Student: A lone histidine sits among acidic and oily residues at this site on the target, the nucleotidyl transferase AbiEii toxin from Brevibacterium. We begin with an 88-residue minibinder.

Target: MSSRFGFGALQPVELIDLEYQIAQKIHALTDPDYSRAHDLVDLQLLWAAEPELDSVREFCVRTFNFRRAQEWPPVPLRPMDDWEPAYNLSREETEIDGDSLVLADIGSAREWLTQIITSINAAAVT

Starting binder: GGISVTVSARMRNGKVIIFLSIDDRIIAAKIRNVDSEEAERLAEEYLGKIARDVARIDGRSPDFFRLARRVFKRFARRLARALRRLSQ

This is the structural model for those sequences.
Amino acid sequence: MSSRFGFGALQPVELIDLEYQIAQKIHALTDPDYSRAHDLVDLQLLWAAEPELDSVREFCVRTFNFRRAQEWPPVPLRPMDDWEPAYNLSREETEIDGDSLVLADIGSAREWLTQIITSINAAAVT
Amino acid sequence: GGISVTVSARMRNGKVIIFLSIDDRIIAAKIRNVDSEEAERLAEEYLGKIARDVARIDGRSPDFFRLARRVFKRFARRLARALRRLSQ
């Protein structure tokens, strides 16, 4: 990811392709070979930006099909209990507005991830 | 090589969420209420200040993430104060 902000820029700085970034993080979190606990913190923060579910679904389906590492939707999720120390460290190192943006318990965060994947997959396609 | 730094925001429903990302990792996020075009421009101005000051940190410093978070927190607080003054 390259810097999007330039000195003297007068245009609004938007989180470009929020829904695409969410899909990339979901794929990374559910990849059996390359998952990182910090991506679960990141995903919760991106979700606070109120993504459009149908757009997230479209990017998820495209990303999973293109990457071919796993099938959409990637449920049930593998256990994440072994991530607890790295998850806690990632939460501590990230400057967040209170506890409501990122769940303190890794088990709760895993259940949350299952819930949003289910919600994304149920989103209406137009 | 080098460090990729992104300062970005999403403005929706009278709120802005502001992100600081380094190499695809989010290291800070803050939410603020914005209720006018003037408030939105102010938020954009402060995003620029964060990016500028973070860019001044030595990218090889072992404290880079901690220092970048400190810059972000400082300017996020200043933005909150500026938004309150604007709305008075």

Tutor: That is His38. All structures and binding effects here are computed, not measured. Substitutions are always in the binder, and each mutant is compared with the template, the best design so far.

Student: Gain, loss or no change from Ala9→Gly with Arg25→Ala?

Tutor: A large predicted loss, with no reliable pose. Arg25, on strand 3, hydrogen-bonds to target His38 and forms a salt bridge with target Glu93; alanine can do neither. Ala9 only grazes the target, but glycine may loosen strand 1.

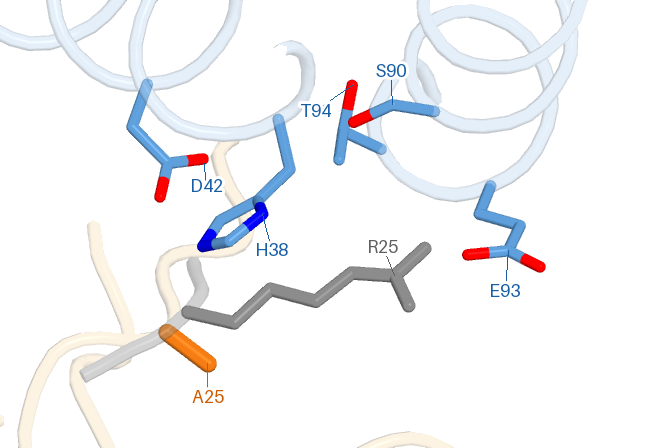
Arg25→Ala near target His38 and Glu93, with the old side chain gray, the new one orange and target residues blue. Only one of the repeated predictions is pictured each time, with dashes for its possible hydrogen bonds; some don't hold up in repeat predictions, and the text doesn't count them.

Student: Does Ala9→Phe with Ile17→Val gain or lose affinity?

Tutor: It gains predicted affinity and becomes the template. Phe9 packs against target Pro12, Val13 and Glu14, and strand 1 now makes backbone hydrogen bonds with target Val13 and Leu15. Val17, on strand 2, keeps isoleucine's contact with target Ala49. The ring plausibly settles the strand against this loop, though its effect isn't isolated.

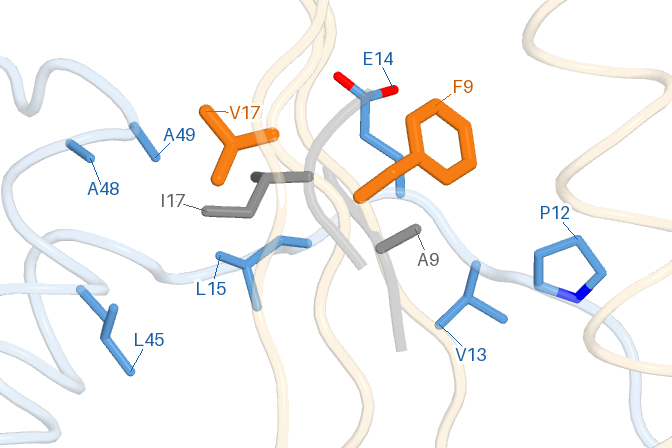
Ala9→Phe and Ile17→Val with target Pro12, Val13, Glu14 and Ala49.

Student: How does Ile26→Val with Pro62→Arg bind compared with the template?

Tutor: Far more weakly, in the prediction. Ile26, on strand 3, packs against target Asp42, Leu45 and Leu46. The shorter valine loses Leu45, the binder shifts, and strand 1 unpairs from target Val13. Loop position 62 makes no lasting contact either way, but losing proline could affect the fold.

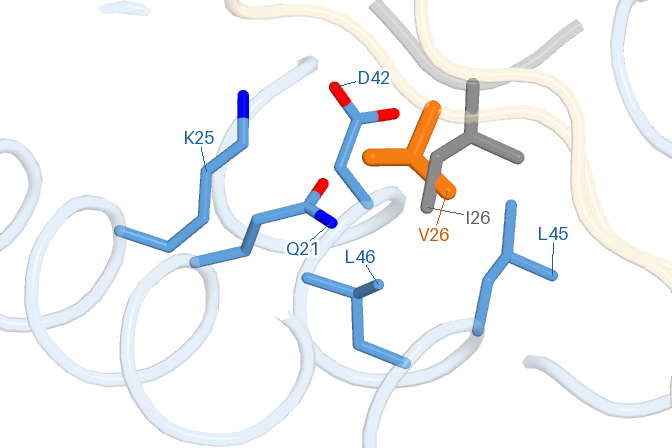
Ile26→Val beside target Asp42, Leu45 and Leu46.

Student: Does Ser8→Leu with Arg25→Pro reduce the binder's hold?

Tutor: Yes, the predicted hold falls sharply, and no convincing pose emerges. Ser8, on strand 1, lies against target Val13, where leucine might crowd. Proline forfeits arginine's bonds to target His38 and Glu93, and suits strands poorly.

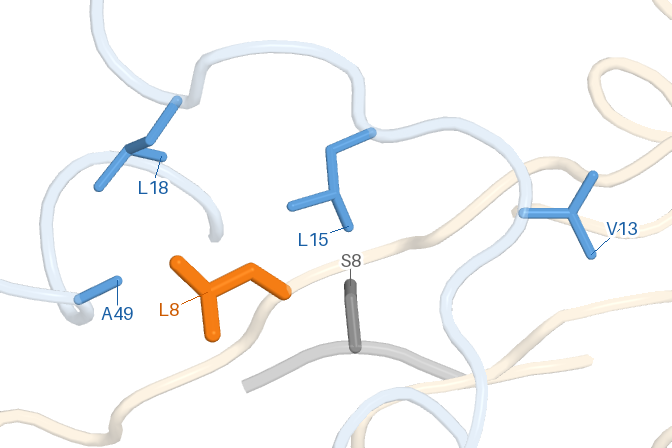
Ser8→Leu near target Val13 and Leu15.

Student: Tell me what Arg12→Lys with Ile26→Leu does to affinity.

Tutor: It leaves predicted affinity about unchanged, so the template stays. Lys12, on strand 1, keeps the salt bridge to target Glu52 and adds a hydrogen bond to target Glu50's backbone. Leu26 covers the same patch as isoleucine. The pose shifts, trading some contacts for others.

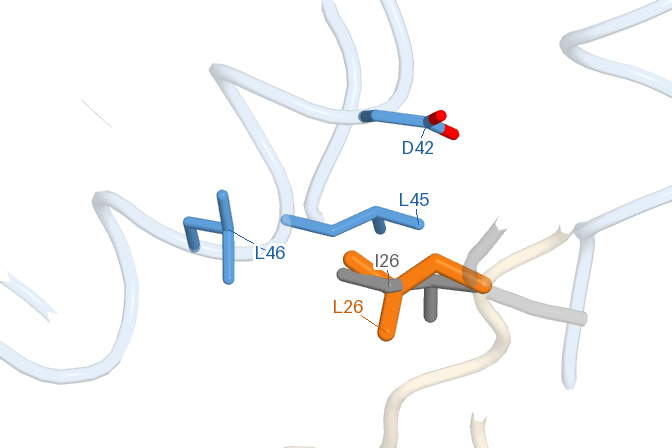
Ile26→Leu against target Asp42, Leu45 and Leu46.

Student: Is Val7→Ala with Ile27→Arg positive, negative or null for affinity?

Tutor: Strongly negative, by prediction, with no trustworthy pose. Val7 packs on target Pro12 and pairs with target Val13; Ile27 pairs with target Glu95. Both pairings use the backbone, so replacing these branched, strand-favoring side chains may undermine them indirectly.

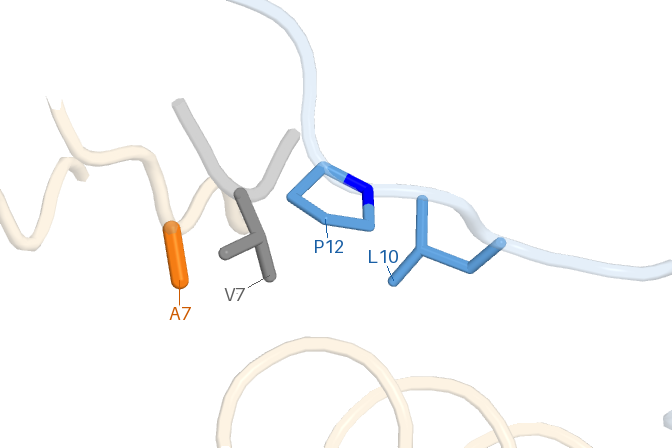
Val7→Ala, overlaid on the template's pose, near target Leu10 and Pro12.

Student: Gain, loss or no change from Ile27→Asn with Leu47→Tyr?

Tutor: A large computed loss. Asn27 retains the backbone bond to target Glu95. On helix 1, Leu47 rests on target Pro12, whereas tyrosine merely brushes target Val13. The binder moves and strand 1 loses its Val13 pairing, perhaps because tyrosine is too bulky.

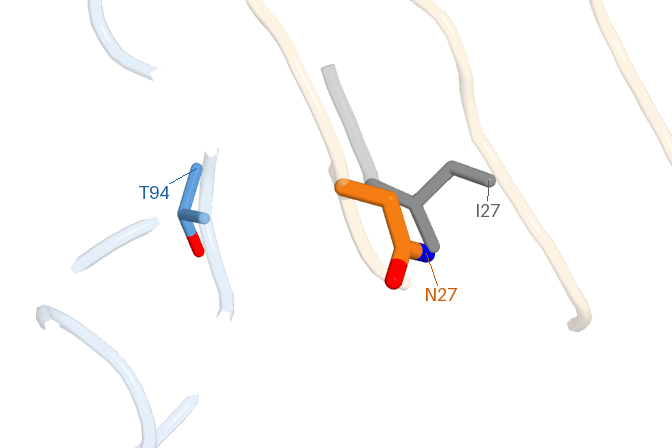
Ile27→Asn beside target Thr94.

Student: Does Arg25→Lys with Lys73→Arg gain or lose affinity?

Tutor: It loses a great deal of predicted affinity, although both charges are preserved. Arg73, on helix 2, keeps the salt bridge to target Glu95. Lys25 still touches target His38, but loses that hydrogen bond and the bridge to target Glu93, and the pose shifts. Arginine's broad, forked tip seems necessary to engage both.

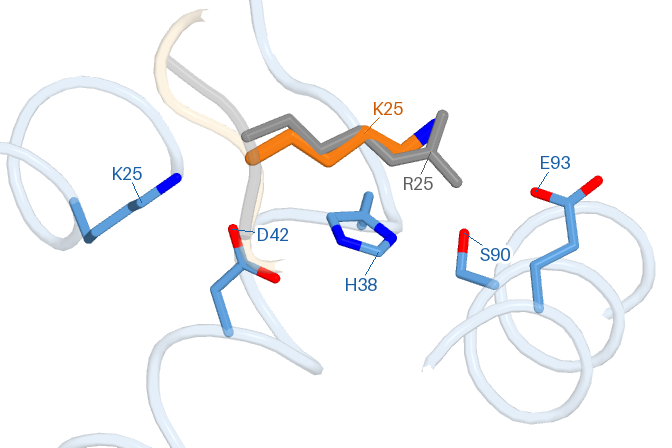
Arg25→Lys near target His38 and Glu93.

Student: How does Val7→Ala with Arg25→Thr compare with the template?

Tutor: It is predicted to bind far more weakly, without a dependable pose. Alanine offers target Pro12 less surface, and threonine is too short and uncharged to link target His38 and Glu93. Either could be responsible.

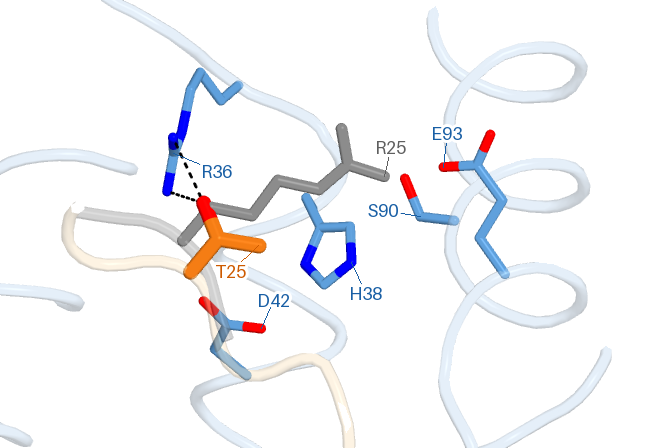
Arg25→Thr near target His38 and Glu93.

Student: Does Arg12→Lys with Glu40→Arg reduce the hold?

Tutor: No, the modelled hold becomes firmer, and both substitutions enter the template. Lys12 again bridges to target Glu52 and bonds to target Glu50's backbone. Position 40, on helix 1, makes no steady contact before or after, though positive charge may suit this acidic target. Lys12 brought no gain alongside Leu26, so it can't take sole credit.

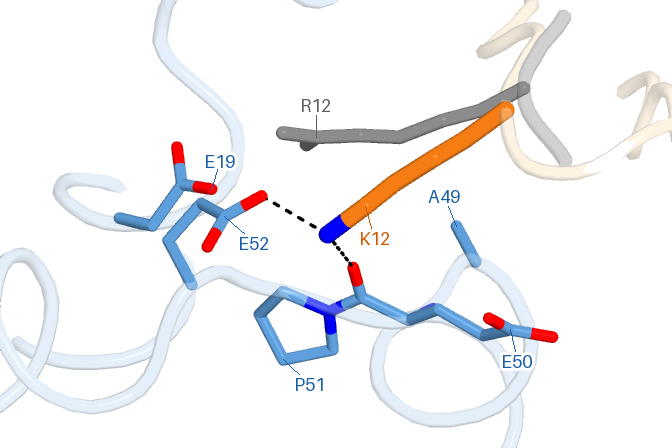
Arg12→Lys beside target Glu50 and Glu52.

Student: What does Phe9→Tyr with Leu47→Ala do to affinity?

Tutor: It lowers the predicted affinity. Tyr9 keeps phenylalanine's contacts, and Ala47 still touches target Pro12. However, binder Ala51 and Val54 lose target Pro12 and Leu10, respectively. The smaller alanine may seat helix 1 less well, though tyrosine's hydroxyl could also matter.

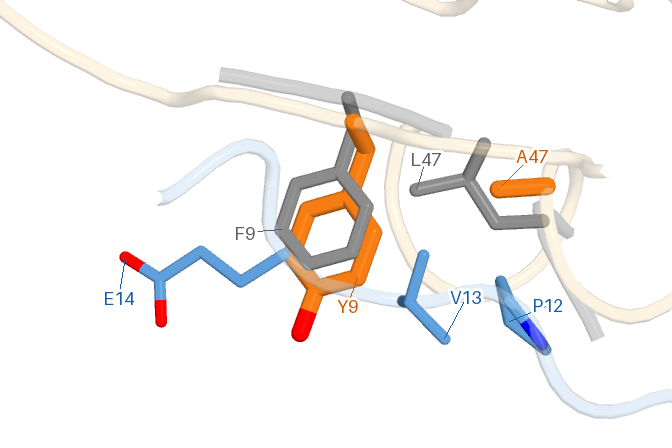
Phe9→Tyr and Leu47→Ala with target Pro12, Val13 and Glu14.

Student: Rate Lys15→Glu with Ile31→Val: positive, negative or null?

Tutor: Negative, the prediction says. On strand 2, Lys15's salt bridge with target Glu50 gives way to neighboring negative charges, which should repel. On strand 3, Ile31 packs on target Leu101 and bonds through its backbone to target Asp97; the shorter valine keeps neither contact.

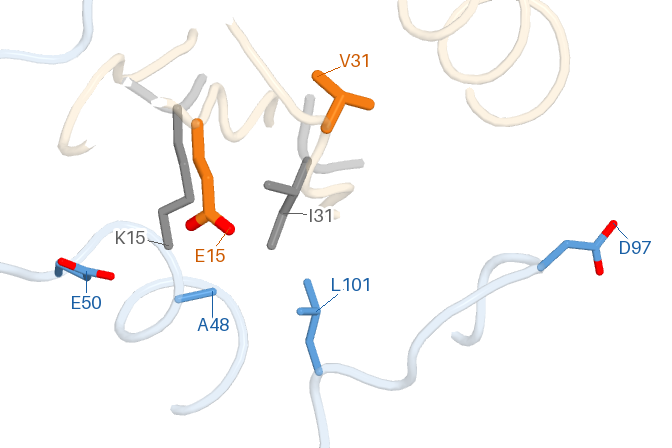
Lys15→Glu and Ile31→Val with target Glu50, Asp97 and Leu101.

Student: Gain, loss or no change from Asp24→Gly with Ile26→Phe?

Tutor: Essentially no predicted change, and the template stands. Gly24, in a loop, loses the salt bridge to target Arg36 but keeps the backbone bond to target Lys25. Phe26 still packs on target Asp42 and Leu46, exchanging Leu45 for Lys25 as the pose shifts. Gains and losses may cancel.

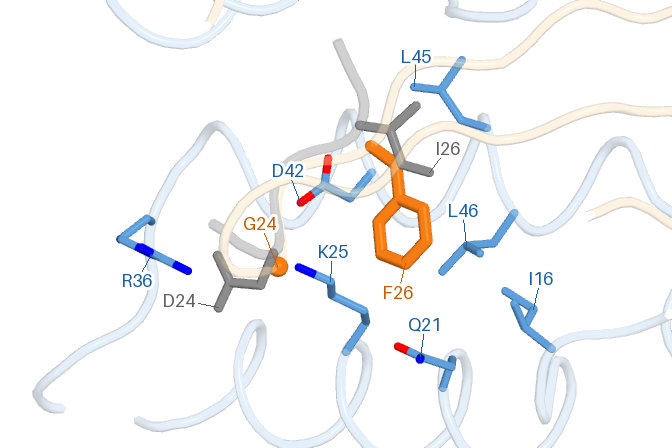
Asp24→Gly and Ile26→Phe with target Lys25, Arg36, Asp42 and Leu46.

Student: Does Ala28→Phe with Lys30→Pro gain or lose affinity?

Tutor: Predicted affinity drops steeply, and the pose is uncertain. On strand 3, Ala28 fits against target Glu95, while Lys30 forms a salt bridge with it and touches target Asp97. Phenylalanine may crowd this loop; proline removes the charge and probably distorts the strand.

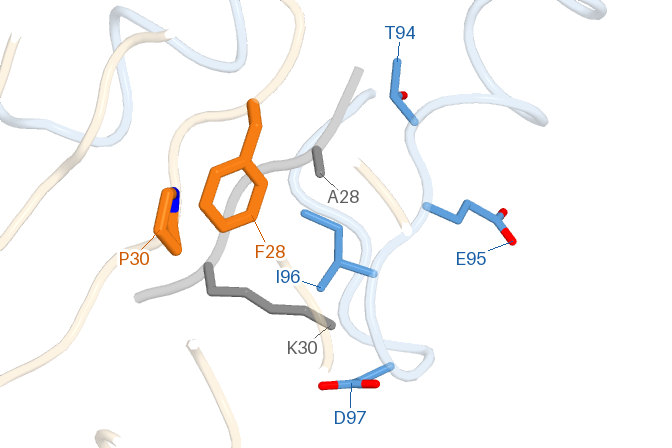
Ala28→Phe and Lys30→Pro near target Glu95 and Asp97.

Student: How does Lys12→Arg with Ala55→Pro bind relative to the template?

Tutor: Much more weakly, as modelled. Arg12 keeps the bridge to target Glu52 but drops the bond to target Glu50. Ala55 packs on target Leu10, whereas Pro55 only skims target Phe7. Earlier templates carried Arg12, so proline disrupting helix 1 is the likelier cause.

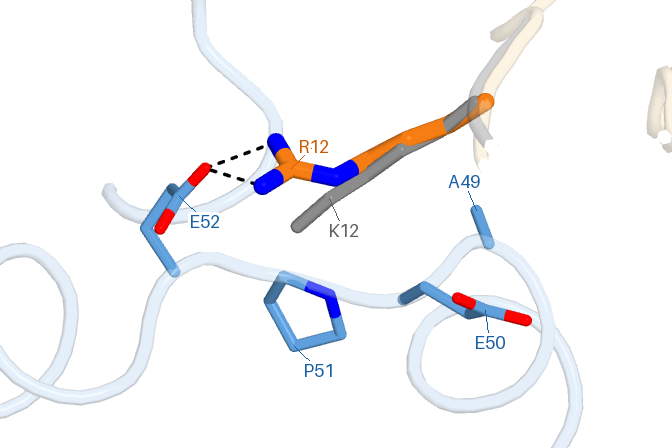
Lys12→Arg beside target Glu50 and Glu52.

Student: Does Ile26→Phe with Lys30→Tyr reduce the hold?

Tutor: Yes, the predicted hold is greatly reduced. Phe26 again loses target Leu45, and Tyr30 touches target Asp97 but cannot form the salt bridge with target Glu95. Phe26 is tolerated alongside Gly24, which casts suspicion on Tyr30, although Gly24 might be what accommodates the ring.

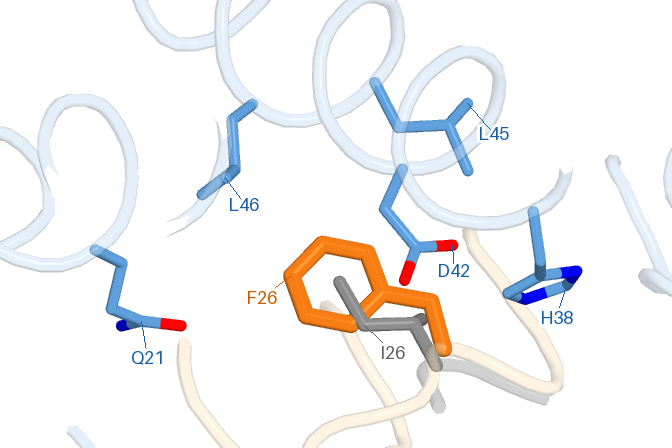
Ile26→Phe against target Asp42, Leu45 and Leu46.

Student: Which design is best overall?

Tutor: The template carrying Ala9→Phe, Arg12→Lys, Ile17→Val and Glu40→Arg. It has a confidently modelled interface and is predicted to bind far better than the start.

Final binder: GGISVTVSFRMKNGKVVIFLSIDDRIIAAKIRNVDSEEARRLAEEYLGKIARDVARIDGRSPDFFRLARRVFKRFARRLARALRRLSQ

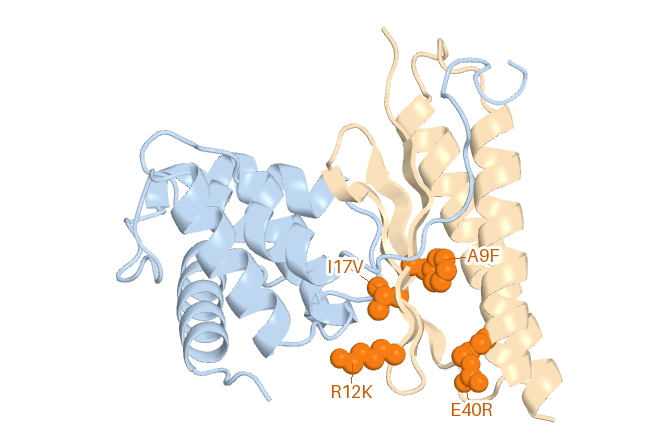
The final complex, with the target pale blue, the binder pale orange and substituted side chains as orange spheres.

Student: So what does this target want from a binder?

Tutor: The predictions favor strands that pair with its loops: binder positions 7 and 9 with target Val13 and Leu15, and 27 and 29 with target Glu95. Nonpolar side chains support this: Val7, Phe9 and Leu47 around target Pro12, Ile31 on target Leu101, and isoleucine or leucine at 26 over target Leu45 and Leu46.

They also favor positive residues facing the target's acids: lysines at binder positions 12, 15 and 30, and especially arginine at 25, linking target His38 and Glu93. Every mutant replacing that arginine fares far worse.

Since substitutions come in pairs, individual blame is an inference. Still, the predictions argue against prolines in the contacting strands or helix, negative charge beside target Glu50, and shrinking the nonpolar side chains at binder positions 7, 26, 31 and 47.